An aspartate on a helix of the target, a HigA family addiction module antidote protein from Candidatus Brocadiales, meets both the framework and CDR3 of the starting nanobody. Around it lie two glutamates, nonpolar helix faces and a loop near the target's N-terminus. Every structure and outcome here is computed, so the effects are plausible predictions that no measurement has confirmed.

Target sequence: MTRQPTHPGEILKEDVFPALKLKPSKAAEALQISRQYMSDILNCHKPLTPFLCLKVGKLAGNGPELWMNMQSKYNLWEAQQNRENQKILAGVPTLKDLESTLKG

Starting nanobody: QVQLQESGGGLVQAGGSLRLSCAASAASVSFAMMGWYRQAPGKERAAAAAAFSNGATYAADSVKGRFTISRDNAKNTVYLQMNSLKPEDTAVYYCAALDLSGGGYRYWGQGTQVTVSS

Folding the sequences together gives this model.
Amino acid sequence: MTRQPTHPGEILKEDVFPALKLKPSKAAEALQISRQYMSDILNCHKPLTPFLCLKVGKLAGNGPELWMNMQSKYNLWEAQQNRENQKILAGVPTLKDLESTLKG
Amino acid sequence: QVQLQESGGGLVQAGGSLRLSCAASAASVSFAMMGWYRQAPGKERAAAAAAFSNGATYAADSVKGRFTISRDNAKNTVYLQMNSLKPEDTAVYYCAALDLSGGGYRYWGQGTQVTVSS
């Protein structure tokens, strides 16, 4: 099994919000999201959406791309760990597989 | 594998200075974030300072104005200049680096002890 990527909520909780002196409730207010959603982000239970990445990138001063890239790595890992996805993926051909079939 | 090697820790009197260094073994890897974290006896590890690849830096309120983080991209090295040290700064200091070019992992060093005597 591959190692779990770092969820962006971990960096916000440990590095960014403490440095900005932002308690979770104030961060939720600044980001214009519910306290519950903020808590879920910081506990790594829910993803940053692209729009939230824009807001976090502005608040943190480091742009949205880092946050979106972190979330994308985590999402891909989650999809790879899903047993039903693994079964379906096993049935997806490679281009080489398709080329062999089409020639036939 | 990314390996991080801290150096520069030690014993210093209050008011003194130390400079921590952390070099990454994987020269071909560009890190999205490198940072310094510390863990005092009986406490949870907490961020001291972090530097993002775009130039943004962060420092915990307790160290602002006293600690300065910097990066040398050519050497894949991050530094922590620690001035006006206080006994409260006594901790094991860990280097960490976030690699988004690979699996999206944050790699950790082994830690270096900083002890500030009064």

Numbering is sequential along each chain, with no antibody scheme applied. The aspartate is target D15. Each candidate makes edits to the template, the best binder design so far, and is compared with it.

## Candidate 1: G103Y/Y105W/R106Q

In the binder's CDR3, G103 grazes target P5 and K73, Y105 lies along target R3, Q4 and P5, and R106 forms salt bridges with target E10, E14 and D15. The edits bring a large predicted loss. The complex cannot be placed reliably, so new contacts are unknown. Removing the charge that faces the acidic cluster is a plausible cause, but the added rings could also contribute.

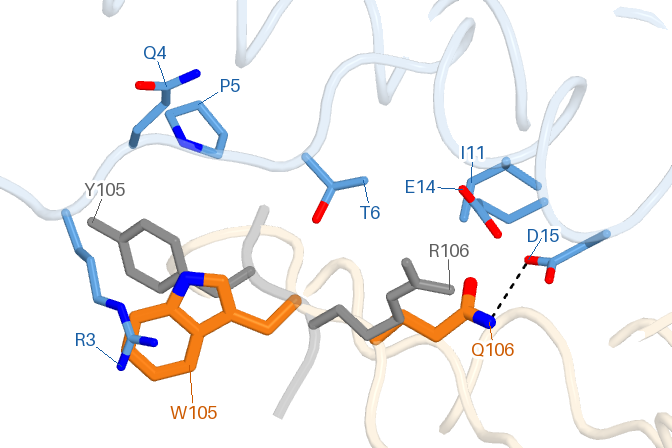
R106Q and Y105W near target R3, Q4, P5, E14 and D15, with old side chains gray, new ones orange and target residues blue. The close-ups each come from a single predicted structure, whose polar contacts are dashed; a bond that most other predictions lack is treated as absent in the text.

## Candidate 2: Y107D

Binder Y107, in CDR3, only brushes target R3. With aspartate there, predicted affinity is higher. D107 forms a salt bridge with R3, which probably outweighs the backbone hydrogen bond that binder R106 loses to the same arginine. Y107D enters the template.

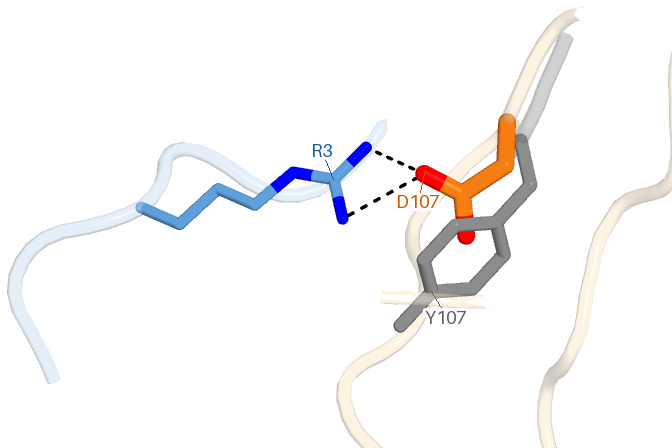
Y107D beside target R3.

## Candidate 3: G103K

Binder G103 makes only glancing contact with target P5 and K73. Lysine is predicted to be tolerated, with essentially no change. Its contact is just as faint, suggesting that the side chain stays largely in solvent. The template keeps glycine.

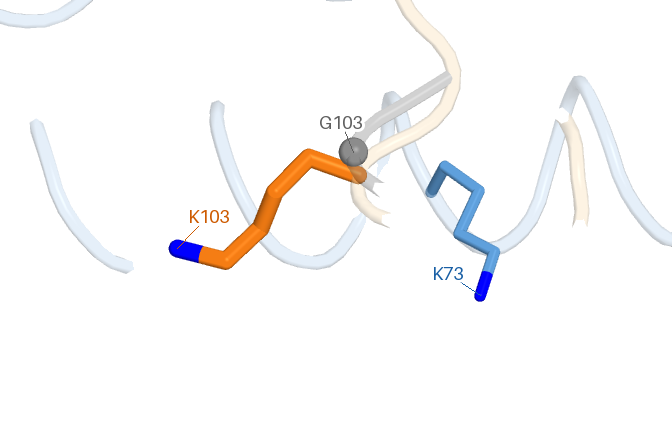
G103K beside target K73.

## Candidate 4: D107N

Binder D107 pairs with target R3, and asparagine offers a similar shape without the charge. The result is a predicted loss. N107 finds no lasting partner on the target. Since both neutral residues, tyrosine and asparagine, fall behind aspartate, the negative charge is likely what matters. D107 stays.

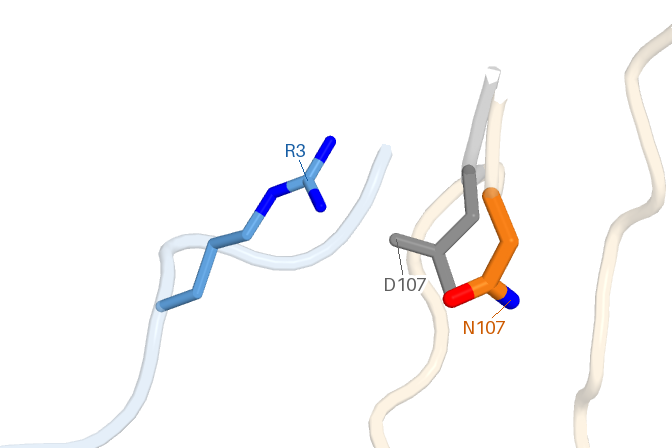
D107N beside target R3.

## Candidate 5: F52S/Y105T/D107Y

Binder F52, in CDR2, rests against target N62, L66 and W67, while Y105 covers the N-terminal loop and D107 holds its salt bridge. Predicted affinity is much lower. All three replacements merely skim the target, and binder M33 leaves target I11 and D15 for L66. Undoing Y107D presumably accounts for some of the loss, and the smaller side chains may add to it.

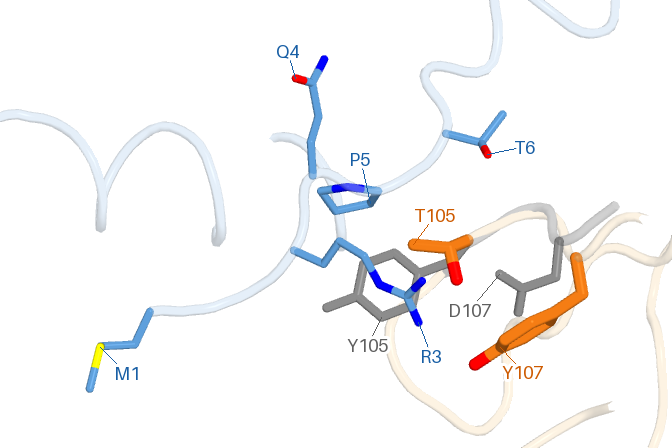
Y105T and D107Y near target R3, Q4, P5 and T6.

## Candidate 6: N54T/Y105M

Binder N54, in CDR2, touches target N62 and hydrogen-bonds to the backbone of target G61; Y105 lies on target R3, Q4 and P5. This pair is predicted to be damaging. M105 reaches the same residues as tyrosine, and T54 keeps N62 but drops the hydrogen bond. Either that bond or the change from ring to flexible chain could be responsible.

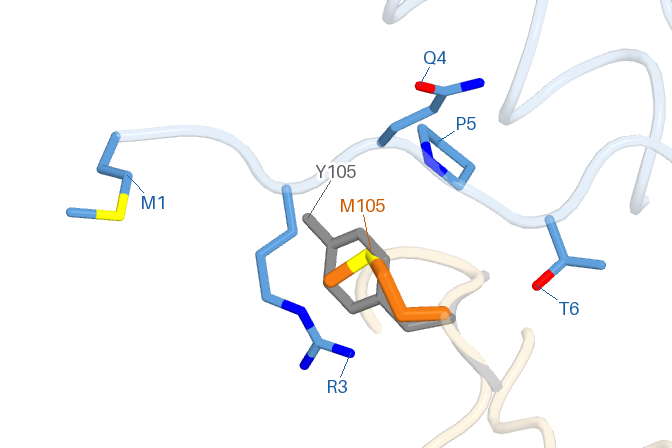
Y105M along target R3, Q4, P5 and T6.

## Candidate 7: L100M/G104H

In CDR3, binder L100 contacts target N69 and M70, and its backbone hydrogen-bonds to target K73. Binder G104 bonds backbone to backbone with target T6. Together the edits lower predicted affinity. H104 keeps the T6 bond and takes over N69, M70 and K73, leaving M100 without a consistent contact. The salt bridge from binder R45 to target E14 also disappears. Histidine may be displacing its neighbour and shifting the binder.

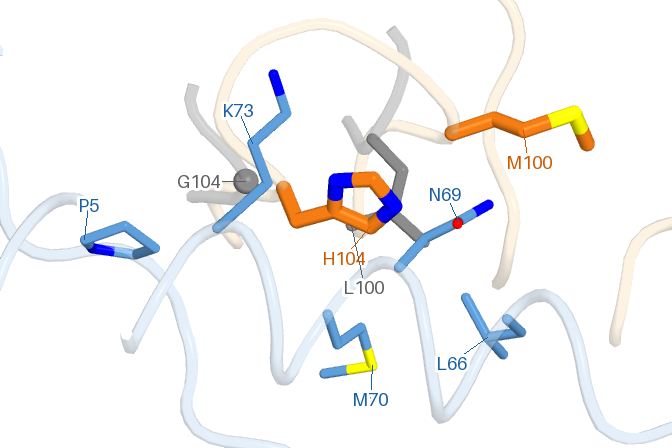
G104H and L100M near target P5, L66, N69, M70 and K73.

## Candidate 8: L100F

Binder L100, which sits against target N69 and M70, now changes alone. A large predicted loss follows. F100 touches target L66 and N69 but gives up M70 and the backbone hydrogen bond to K73. A broad, rigid ring probably cannot settle on this helix as leucine does.

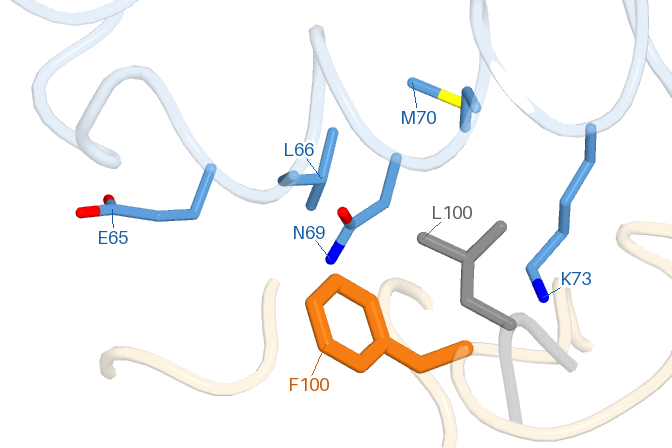
L100F near target L66, N69, M70 and K73.

## Candidate 9: F52Y/Y105N

Binder F52 meets target N62, L66 and W67, and Y105 spans target R3 to P5. The combination is predicted to be highly damaging. Y52 retains only N62, while N105 touches R3 and hydrogen-bonds to the Q4 backbone. Binder M33 loses target I11 and D15, and binder R45 loses its salt bridge. Both edits add polarity and shed nonpolar contact, which the new hydrogen bond apparently cannot offset.

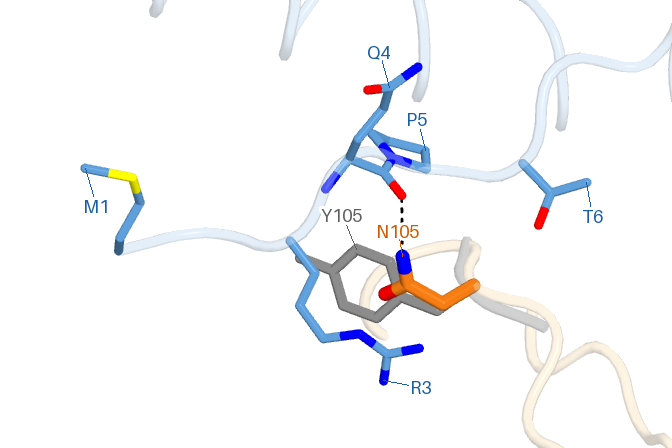
Y105N along target R3, Q4, P5 and T6.

## Candidate 10: Y58L/L100M

Binder Y58, in CDR2, lies across target V16, A19, L20 and A60 and hydrogen-bonds to the A60 backbone; L100 touches target N69 and M70. These edits give a predicted gain. L58 sits on target D15, V16 and A19, M100 extends along target L66, N69, M70 and K73, and binder L98 picks up L66. Methionine's flexible chain seems to fit this helix when position 104 is glycine, unlike in candidate 7. Neither edit is isolated, and both join the template.

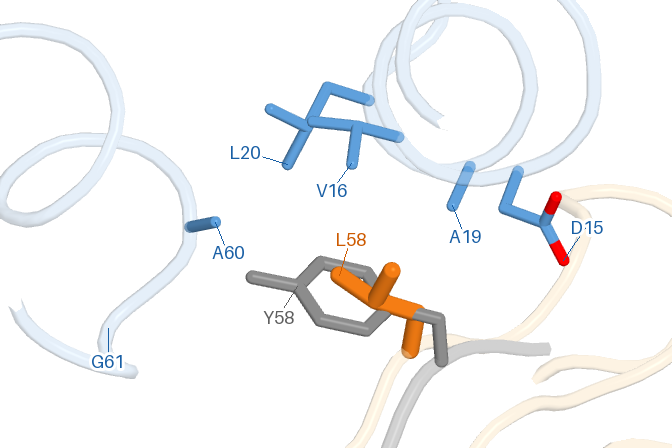
Y58L near target D15, V16, A19, L20 and A60.

## Candidate 11: G103N/G104L

Binder G103 is at the fringe of target P5 and K73, and G104 makes the backbone bond with target T6. Predicted affinity falls sharply. L104 touches T6 without that bond, N103 grazes target R3, and binder M100 loses target L66 and N69. Position 103 accepted lysine, so suspicion falls on 104, where histidine also accompanied a disturbed M100.

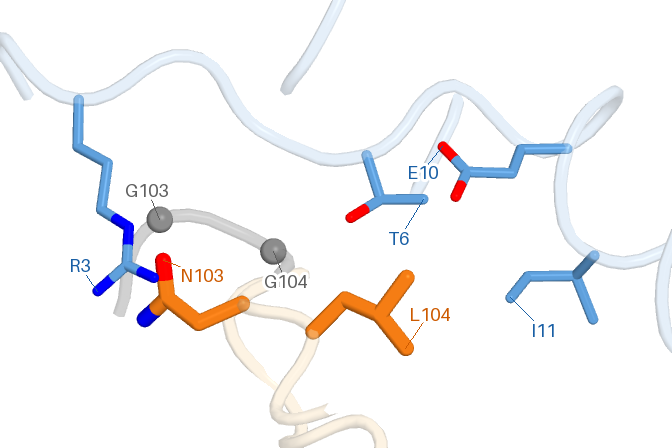
G104L and G103N near target R3, T6, E10 and I11, with the old binder laid onto the new pose.

## Candidate 12: L58I/R106Y

Binder L58 contacts target D15, V16 and A19, while R106 bridges target E10, E14 and D15 and leans on I11. The predicted loss is large. I58 loses A19, and Y106 keeps only a backbone hydrogen bond to target R3. The missing salt bridges are the likeliest cause, consistent with candidate 1, although neither candidate changes R106 alone.

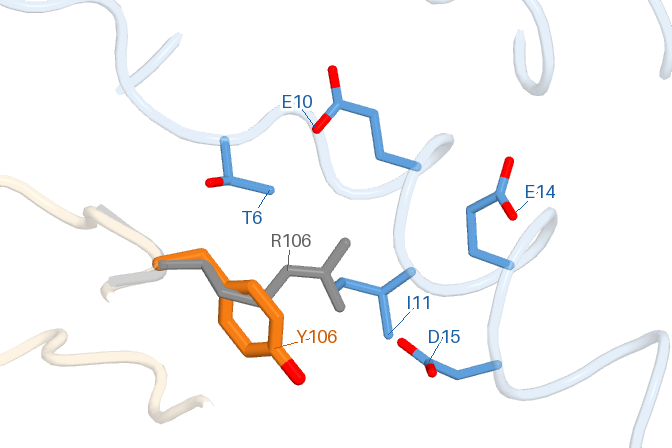
R106Y facing target T6, E10, I11, E14 and D15.

## Candidate 13: A32V/F52L

Binder A32, in CDR1, touches target L66, as does F52, which also reaches target N62 and W67. Predicted affinity is lower with these edits. V32 keeps L66, but L52 holds only N62, and binder N54 and L98 lose contacts nearby. Leucine may be too short to replace the ring, or valine may crowd the patch.

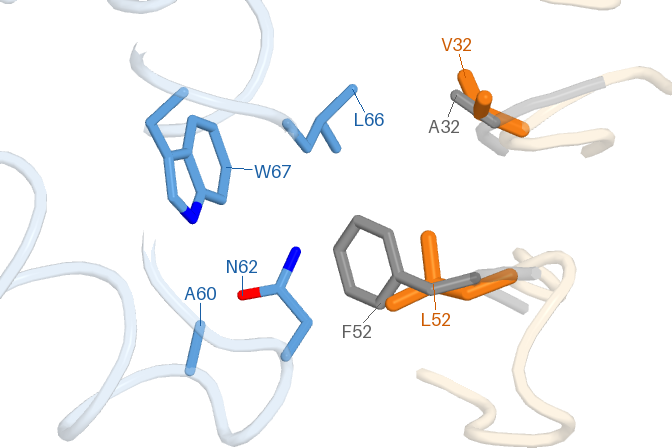
F52L and A32V near target A60, N62, L66 and W67.

## Candidate 14: L98P/G104D

Binder L98 rests on target L66 and M70, and G104 pairs with the backbone of target T6. The pair is predicted to be severely damaging. No dependable binding arrangement emerges, so contacts cannot explain the result. Proline restricts the backbone and aspartate lacks glycine's freedom, so either could distort CDR3.

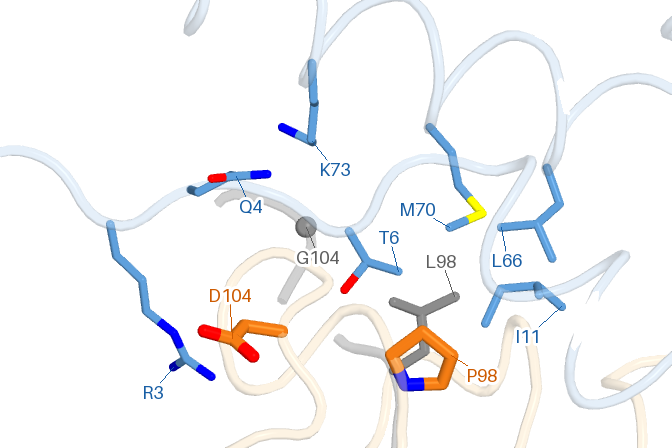
L98P and G104D near target T6, I11, L66, M70 and K73, with the variant laid onto the earlier design's pose.

## Candidate 15: F52Q/Y105E

Binder F52 covers target N62, L66 and W67; Y105 lies along target R3 to P5 and hydrogen-bonds to the R3 backbone. Here predicted affinity is far lower. Q52 hydrogen-bonds to N62 but leaves L66 and W67, and E105 touches only R3, without a salt bridge. As in candidate 9, polar replacements appear to be a poor trade for nonpolar surface.

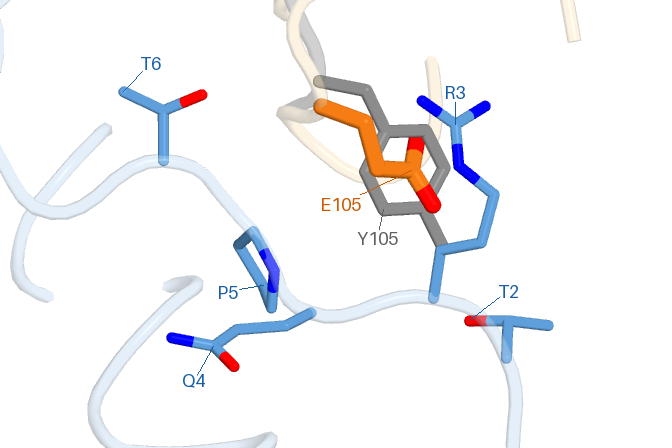
Y105E along target R3, Q4, P5 and T6.

## Candidate 16: N54D/A56L/Y105I

In CDR2, binder N54 contacts target G61 and N62, and A56 touches G61. Y105 lies along target R3 to P5. The edits are predicted to be advantageous. L56 now rests on N62, which D54 only brushes, and I105 keeps R3 and Q4. Binder R106 adds contact with target T6, though binder F52 gives up N62 and W67. The new aliphatic contacts may compensate, but credit cannot be divided among the edits. All three enter the template.

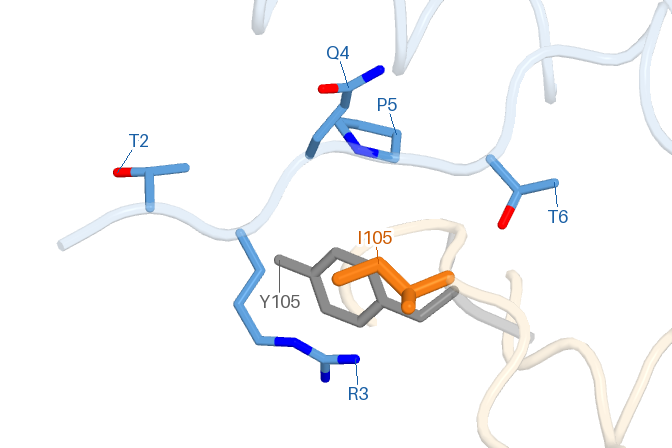
Y105I along target R3, Q4, P5 and T6.

## The final design and what the target wants

Candidate 16 is the best design overall. It carries N54D/A56L/Y58L/L100M/Y105I/Y107D, with a confidently modelled interface and a large predicted gain over the start.

Final nanobody: QVQLQESGGGLVQAGGSLRLSCAASAASVSFAMMGWYRQAPGKERAAAAAAFSDGLTLAADSVKGRFTISRDNAKNTVYLQMNSLKPEDTAVYYCAALDMSGGGIRDWGQGTQVTVSS

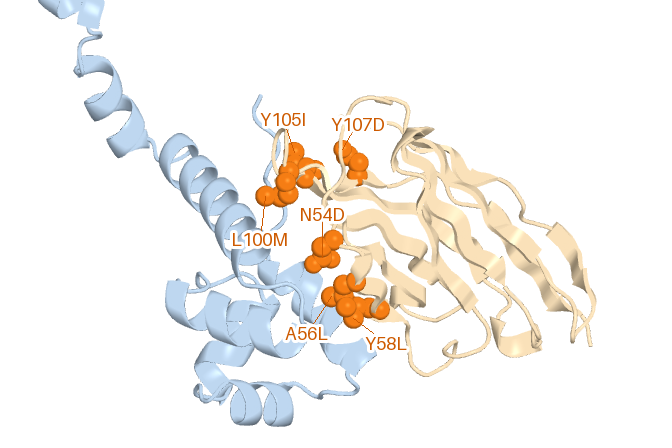
The whole final complex, with the target pale blue, the binder pale orange and side chains that differ from the start as orange spheres.

The predictions favor matched charges in the binder's CDR3: arginine at 106 for target E10, E14 and D15, and aspartate at 107 for target R3. The aspartate is the only gain traced to a single edit. Binder framework residues Y37, R45 and A47 also meet target E14 or D15, and binder D61 pairs with target K21, though no candidate tests them.

Around these charges, the predictions favor nonpolar binder side chains: F52 against target L66, L98 and M100 along the helix bearing target M70, and L58 on target V16 and A19. Binder L56 and I105 suit target N62 and the N-terminal loop, at least when introduced together with D54. Glycine looks safest at binder 104, beside the backbone of target T6, whereas 103 tolerates lysine.

The predictions argue against neutralizing binder 106 or 107, placing phenylalanine at 100, adding a side chain at 104, or using polar residues at 52 and 105. The evidence is firmest for 100 and 107, where edits are tested alone.